Designing a minibinder against a YmaF family protein

The target was a YmaF family protein from Bacillota, or possibly one domain of it, with this sequence: MPENAEEPGPALKQAEELYRIHVHAQTGATSVAAGHVHMHPGVSGAAQGRGASHYHRLWGATTYNDGHFHTYNGQTGPAELLGDGYHTHYFRFDTSYNEGHDHVLAGFVEPVREMPG

Its binding site combined strands and loops, offering exposed backbone, small nonpolar side chains and several aromatic rings.

The starting design was a 69-residue minibinder: VRLYFENSFRPKNEKDARRWLRIYKSQARAVREAGGRARLSVYLEGDRYVQEVEFELPNSPYPDHRIRV

Modelled complex:
């Protein structure tokens, strides 16, 4: 009798490998500071950690508005399951301090389907 | 999904423009390592440098994005 608790099927092994290499897109507006906002489109790094606890490095630059931009570099939270094999991650960072202010980036990355259903 | 976004910089802000582009080149590497495609381009339009970024990711259910600043 096969023991499915100790030997995951081929689909589960494939899903774990895809978690390791996948990335998430994200975009959004920063918080308002100094009378303006920036957009922060970008893509994360590959998954780090394992399974539902995996996370991603999230770094980038904001759009260039009002003669400047900000940078960010941080980590997302763990995977948050959305159903049908999709997941997302929450993030919240302060940007770099530039031109006498900083902003907050917060939101969820775009979902990715890297687990079989 | 395809993410397209661009910025423009005045020539006096060339240092900022180069730094901005370098950051997105590092993201382009992550996109390609994940099996996607990335294209970055820079050209002069009028009196501004326009920097375009286009990332194509294979595993997203989201529609294509276009962001212009």
């Amino acid at each position: 009798m096969p023991e499915n608790a100790e030997e995951p099927g081929p689909a589960l092994k494939q899903a774990e490998e895809l978690y390791r290499i996948h990335v998430h897109a994200q975009t959004g507006a920063t918080s308002v500071a100094a009378g303006h906002v920036h957009m922060h489109p970008g893509v994360s790094g590959a998954a780090q950690g394992r399974g539902a606890s995996h996370y991603h490095r999230l770094w980038g630059a904001t759009t260039y508005n009002d003669g400047h931009f900000h940078t960010y570099n941080g980590q997302t939270g763990p995977a948050e399951l959305l159903g049908d094999g999709y997941h997302t991650h929450y993030f919240r960072f302060d940007t770099s301090y530039n031109e006498g202010h900083d902003h907050v980036l917060a939101g969820f990355v775009e979902p990715v389907r890297e687990m079989p259903g | 999904v395809r993410l397209y976004f661009e910025n423009s910089f005045r020539p006096k802000n060339e240092k900022d423009a180069r730094r901005w582009l370098r950051i997105y080149k590092s993201q382009a590497r992550a996109v390609r390592e994940a099996g996607g495609r990335a294209r970055l381009s820079v050209y002069l339009e009028g009196d501004r440098y326009v920097q375009e970024v286009e990332f194509e990711l294979p595993n997203s259910p989201y529609p294509d994005h276009r962001i212009r600043v």

The binder's helix lay across target V43, W59, A61 and F69, while its first strand met target P41, T63 and Y64. Each trial made one or more substitutions in the current lead, the best binder up to that point. All structures and outcomes here were predictions, with no experimental affinity measurements behind them.

Trial 1 made R19E in the helix, where the arginine rested against target F69. Predicted affinity was essentially unchanged, and the starting design remained the current lead. Glutamate touched the same ring, suggesting that this contact depended more on the side chain's carbon stem than on its charge.

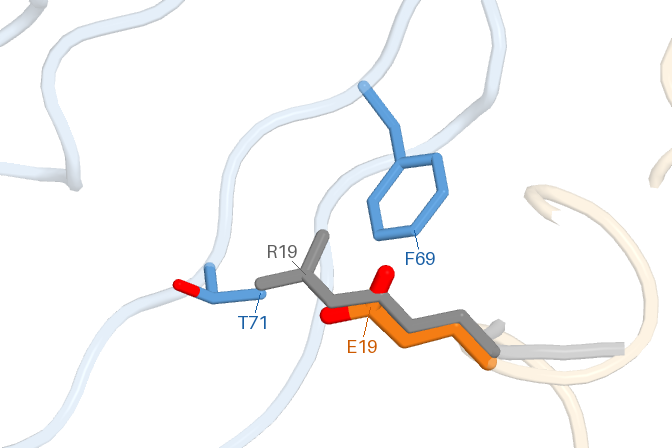
R19E beside target F69 and T71, with the old side chain gray, the new one orange and target residues blue. These views use one predicted model apiece and draw its polar contacts as dashes; the description keeps to bonds found in a majority of the models.

Trial 2 combined I23L/V31F/V69L. In the helix, I23 touched target G60 and A61, and V31 touched target V43; V69, on the fourth strand, met target T63. Predicted affinity decreased, and the set was dropped. No reliable pose emerged. The bulky phenylalanine may have crowded the interface, but its effect was not isolated.

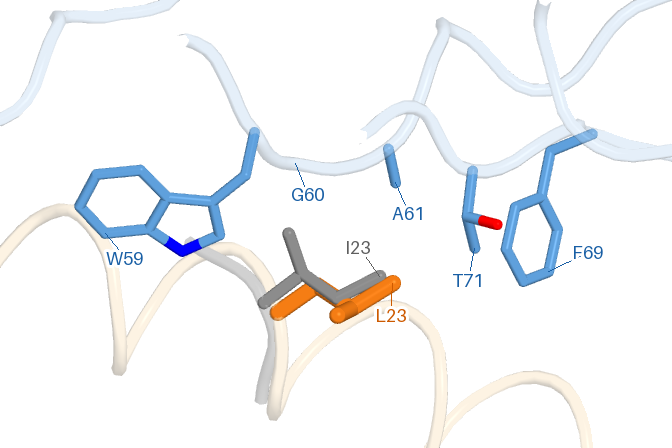
I23L with target W59, G60, A61 and F69.

In trial 3, N13T replaced a loop asparagine that lay against target Y64 and hydrogen-bonded to it. The modelled interaction stayed about as strong, and the substitution was not kept. Threonine made no lasting target contact, but gains elsewhere, including a salt bridge from binder K12 to target E99, may have compensated.

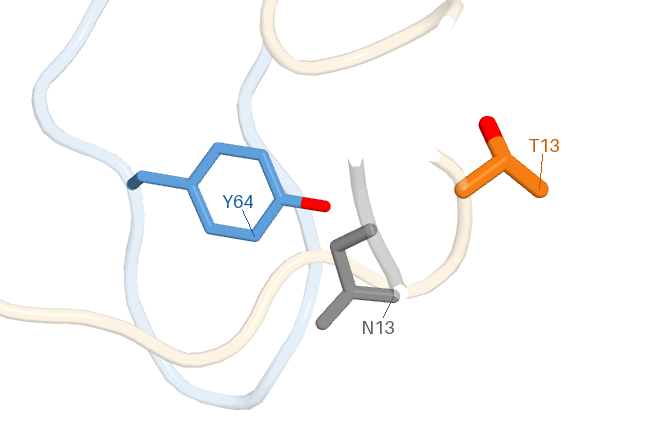
N13T next to target Y64.

Trial 4 tried S8M on the first strand, where serine only grazed target Y64. Predicted affinity held level, leaving the current lead in place. Methionine found no steady partner, so its extra nonpolar surface probably had little to cover.

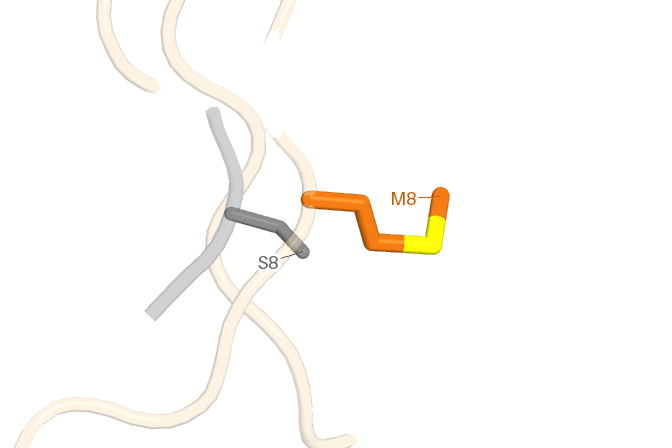
S8M, with no target residue near enough to draw.

Trial 5, Y62L, changed a loop tyrosine lying against target E110 and P111. There was no appreciable change in predicted binding, and tyrosine stayed. Leucine reached both of the same residues, which suggested that this contact did not require a ring or a hydroxyl.

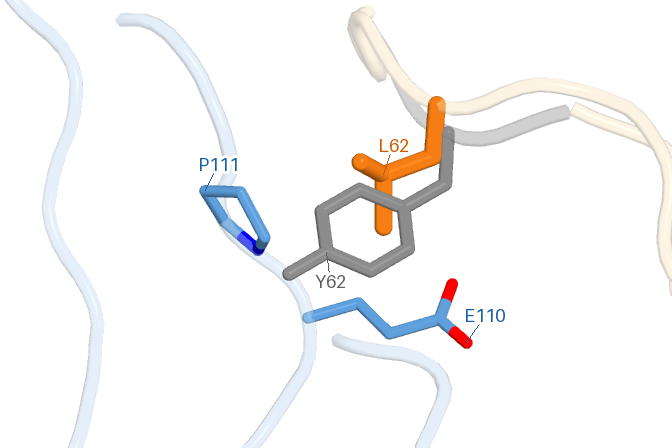
Y62L alongside target E110 and P111.

Trial 6 made V69I at the binder's C-terminus, where valine touched target T63. Predicted affinity remained similar, and isoleucine was not adopted. It kept the same partner, its extra carbon apparently adding little.

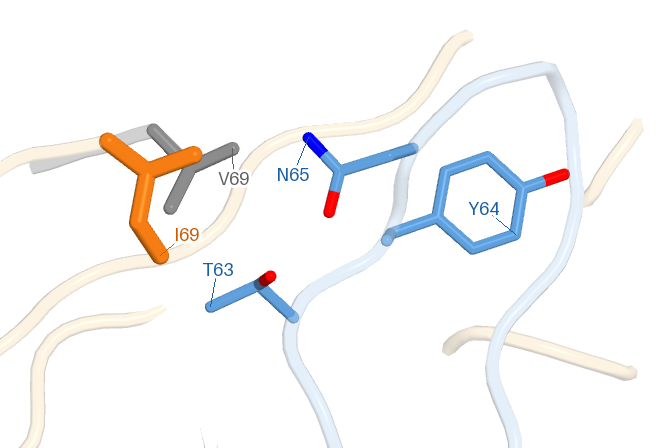
V69I near target T63, Y64 and N65.

Trial 7 introduced N7Q on the first strand. The asparagine contacted target T63 and Y64 and hydrogen-bonded to the latter's backbone. Modelled binding was about the same, so the current lead stood. Glutamine lost the packing against target Y64 but kept the hydrogen bond and the contact with target T63, so either amide seemed adequate.

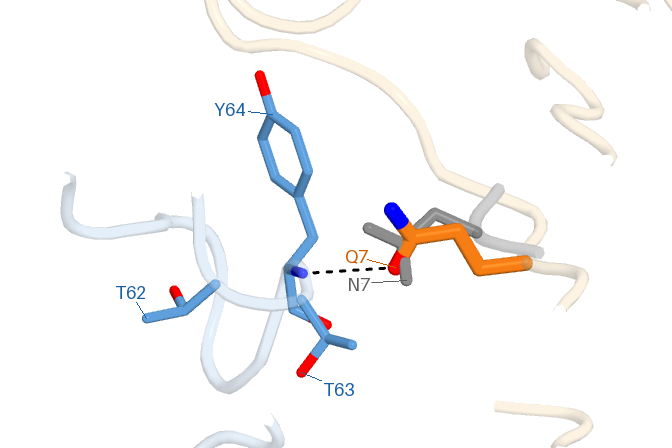
N7Q with target T62, T63 and Y64.

Trial 8 brought together S8M/I23V/H65N. Binder S8 brushed target Y64, I23 covered target G60 and A61, and H65, on the fourth strand, touched and hydrogen-bonded to target E110. Predicted affinity hardly moved, and none was retained. Methionine again lacked a partner, while valine kept its packing and asparagine its hydrogen bond, perhaps preserving what mattered.

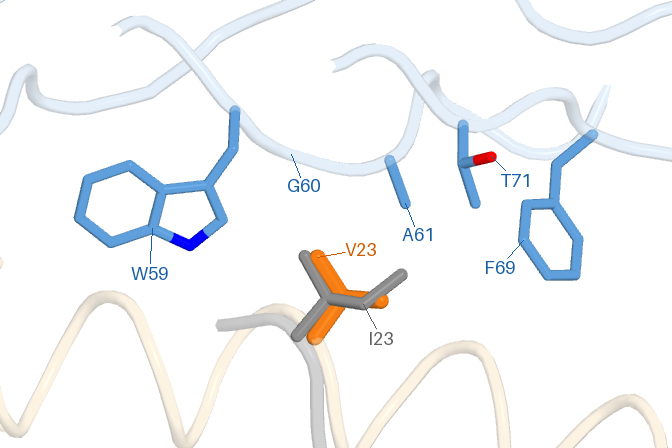
I23V facing target W59, G60, A61 and F69.

Trial 9 was N13L/D16F/S60N. Binder N13 hydrogen-bonded to target Y64, helical D16 touched target Y64 and F69, and loop residue S60 skimmed target E110 and P111. Predicted affinity fell sharply, and the set was discarded. The binder could not be placed with confidence, leaving no contacts to explain the loss.

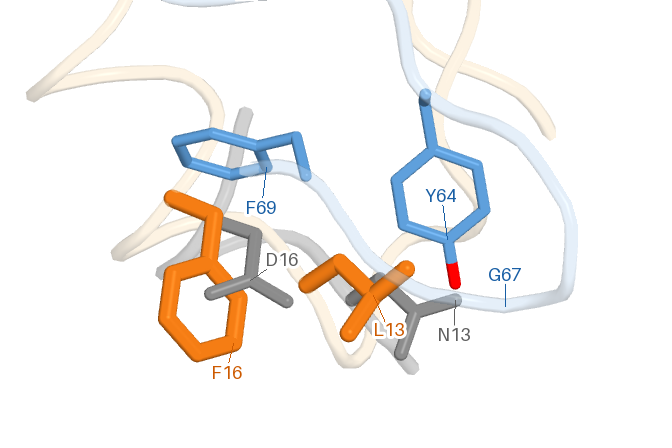
N13L/D16F near target Y64, G67 and F69.

Trial 10 tested S26V/F55V/P61Y. Helical S26 touched and hydrogen-bonded to target W59, F55 on the third strand met target V43, and loop residue P61 sat against target Y86 and P111. The combination was predicted to weaken binding greatly and was set aside. Its pose was uncertain; a lost hydroxyl, reduced nonpolar bulk or an altered loop could each have contributed.

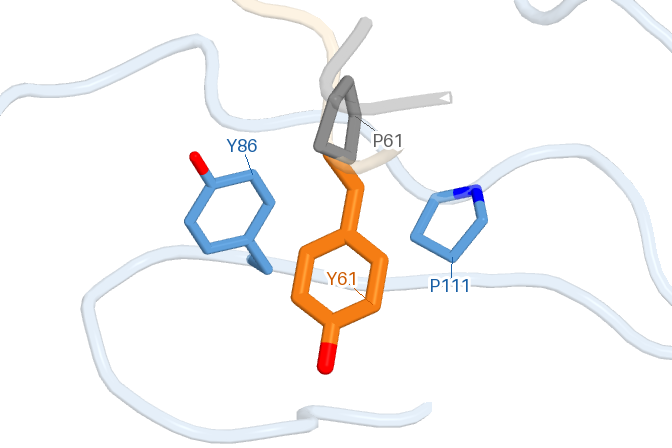
P61Y beside target Y86 and P111.

Trial 11 made N13F, replacing the loop asparagine that hydrogen-bonded to target Y64. Predicted affinity increased, and this design became the current lead. Phenylalanine lay against the tyrosine without a hydrogen bond, and binder L3, L57 and I67 gained contacts with target P41, V23 and M39, respectively. Since threonine had made no difference here, ring-against-ring packing or the accompanying adjustments probably supplied the gain.

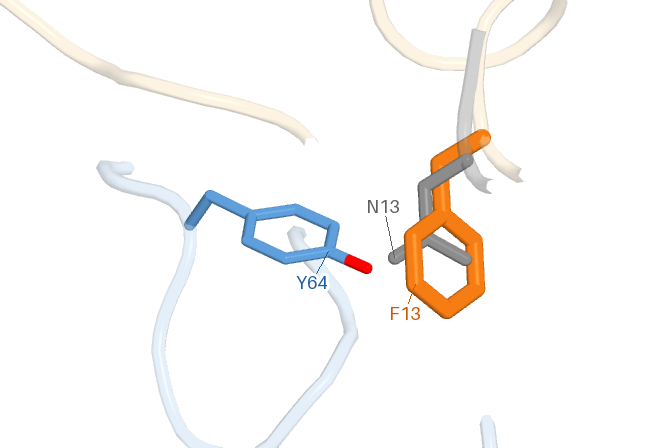
N13F next to target Y64.

On that background, trial 12 added N7F, removing the asparagine that touched target T63 and bonded to the backbone of target Y64. The modelled interaction got weaker, so asparagine stayed. Phenylalanine only grazed target P41 and T63, and binder L3 and L57 lost contacts. The ring apparently gave up a hydrogen bond without fitting well enough to repay it.

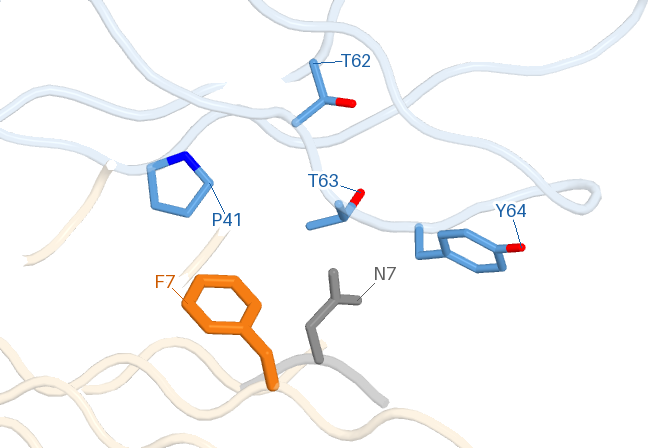
N7F among target P41, T62, T63 and Y64.

Trial 13 combined S8L/Y24L/Q27V. Binder S8 scarcely reached target Y64. In the helix, Y24 hydrogen-bonded to the backbone of target P41 and A61, and Q27 to that of target V43 and W59. A large fall in predicted affinity ruled the set out. There was no dependable pose, but neither leucine nor valine had a side chain able to make those bonds, a plausible cause.

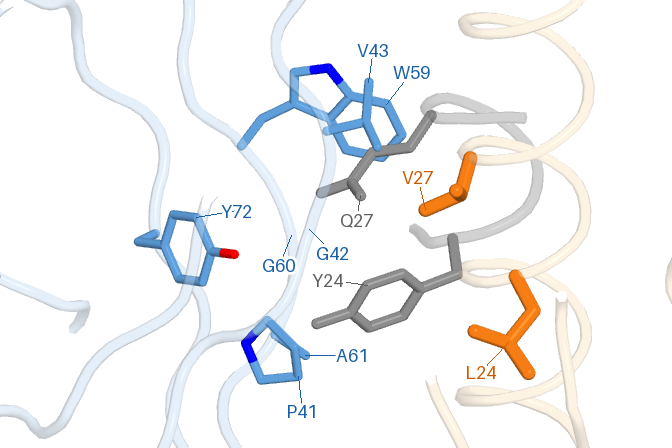
Y24L/Q27V with target P41, V43, W59 and A61.

Trial 14 made D16F/Q27K/L57V. Binder D16 touched target F69, Q27 lay against target G42, V43 and W59, and L57 on the third strand met target V23, A25 and V43. Predicted affinity decreased, and the current lead was unchanged. Phenylalanine added contact with target Y64 and lysine kept the backbone bonds, but valine lost target A25 and binder R19 lost target F69. Those losses, or partly burying a charge, may have been responsible.

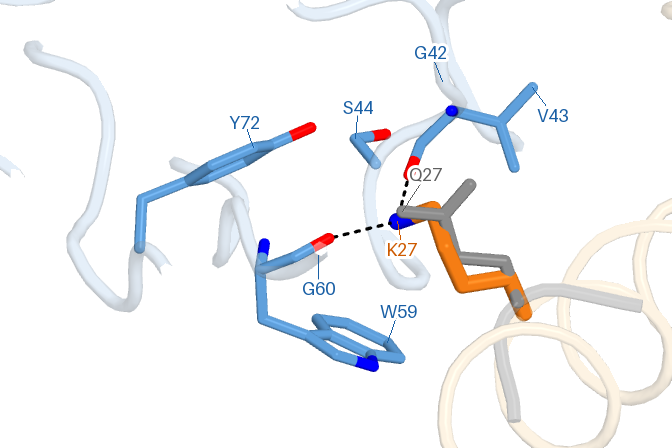
Q27K near target G42, V43 and W59.

Trial 15 tried S26E, at the helical serine that hydrogen-bonded to target W59. It was predicted to weaken binding and was not taken forward. Yet glutamate kept that bond, packed against the ring and formed a salt bridge with target R57, while binder I67 lost target M39. These contacts did not readily explain the decline, although exposed salt bridges often contribute little.

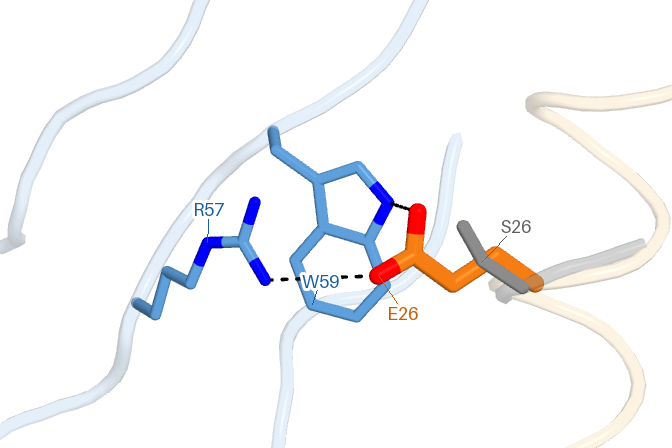
S26E beside target R57 and W59.

Trial 16 tested P11A/W20M/S26E. Binder P11, on the first strand, had no steady partner; helical W20 touched target F69 and bonded to the backbone of target T62; S26 bonded to target W59. Predicted affinity rose, and all three entered the current lead. Alanine made no lasting contact, glutamate again paired with target R57, and methionine nestled against target A61, T63, Y64 and F69, although binder Y24 lost its backbone bonds. Because S26E alone had been unfavorable, the gain probably involved methionine's flexible fit, a backbone freed from proline, or both.

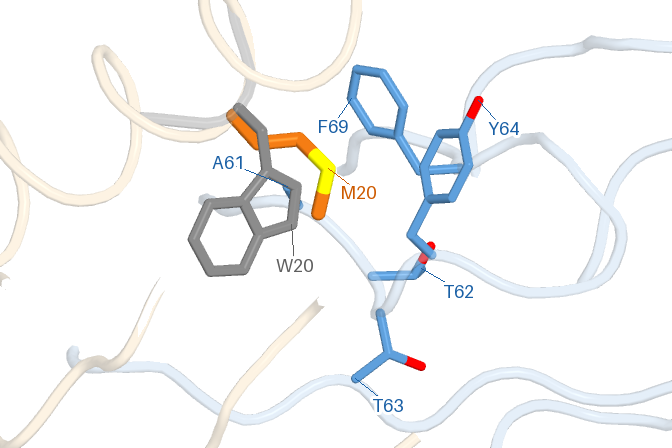
W20M among target A61, T62, T63, Y64 and F69.

Trial 17 made F5L on the first strand, where phenylalanine covered target P41. The modelled interaction became weaker, and the current lead kept its phenylalanine. Leucine still reached the proline, but binder N7 lost its hold on target Y64, and binder I67 lost target M39. The smaller side chain may have shifted the strand in a way that did not suit its asparagine.

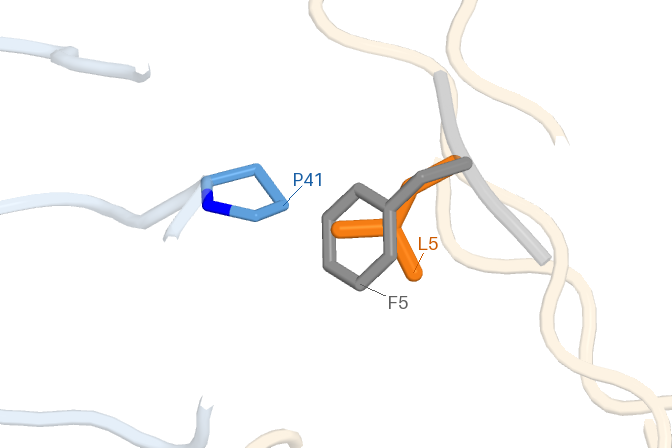
F5L next to target P41.

Trial 18 introduced Q27D/F55Q/Y62A. At this stage binder Q27 touched target W59 and bonded to its backbone, F55 met target V43, and Y62 met target E110. Predicted affinity fell steeply, and the set was rejected. No trustworthy pose was found. Aspartate's inability to donate a side-chain hydrogen bond and the loss of two aromatic rings were possible causes.

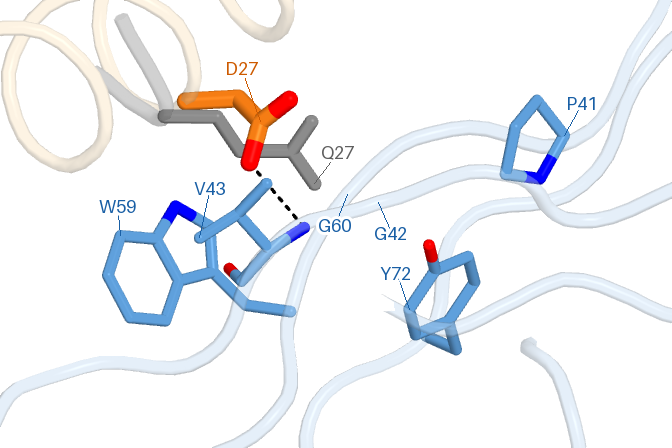
Q27D near target G42, V43 and W59.

Trial 19 combined V1G/F5L/N7V. The binder's N-terminal V1 brushed target A25, F5 covered target P41, and N7 touched target Y64 and bonded to its backbone. Predicted affinity increased greatly, making this the current lead. Glycine had no steady contact, leucine met target P41 and G42, and valine also met target P41. Binder L3 moved to target E110, while binder A11 and K12 engaged target Y64 in place of binder F9. The first strand appeared to have slid along the target. Valine, well suited to strands, may have favored a placement in which leucine fitted, unlike in trial 17, but no single substitution could be credited.

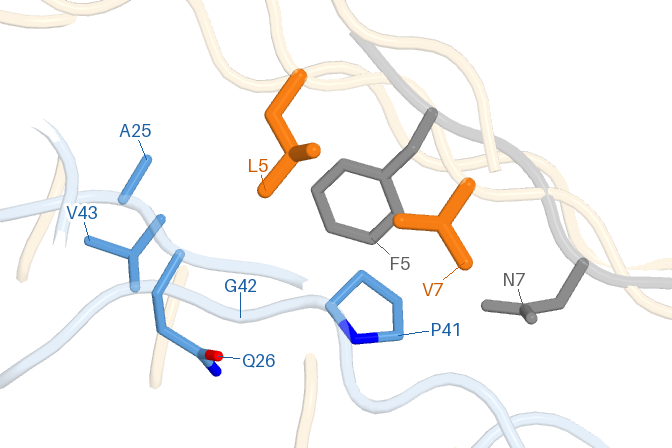
F5L/N7V near target P41, G42 and V43, with the old binder overlaid on the new pose.

That design was the best overall, carrying V1G/F5L/N7V/P11A/N13F/W20M/S26E. Its interface was modelled with confidence, and its predicted binding was far stronger than the starting design's.

Its sequence was: GRLYLEVSFRAKFEKDARRMLRIYKEQARAVREAGGRARLSVYLEGDRYVQEVEFELPNSPYPDHRIRV

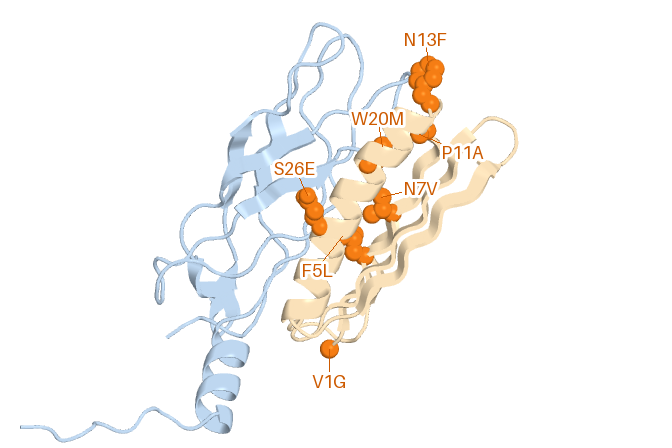
The whole final complex, with the target pale blue, the binder pale orange and side chains that differ from the start as orange spheres.

Taken together, the predictions favored nonpolar packing around a few polar links to the target's backbone. On the first strand, they favored aliphatic L5 and V7 together over target P41. In the helix, flexible M20 covered target A61, Y64 and F69, I23 lay over target G60 and A61, and Y24 and Q27 supplied side chains able to hydrogen-bond to backbone. Nonpolar binder V31, F55 and L57 surrounded target V43. An aromatic ring at binder position 13 helped when introduced, although it had no steady target contact in the final model.

The predictions disfavored a bulky ring at binder position 7, as well as combinations that stripped hydrogen-bond donors from positions 24 and 27 or nonpolar bulk from position 55. Modest swaps at positions 62 and 69 offered nothing. Context mattered too: F5L and S26E each lowered predicted affinity alone, and were favored only as parts of combinations that rearranged the packing.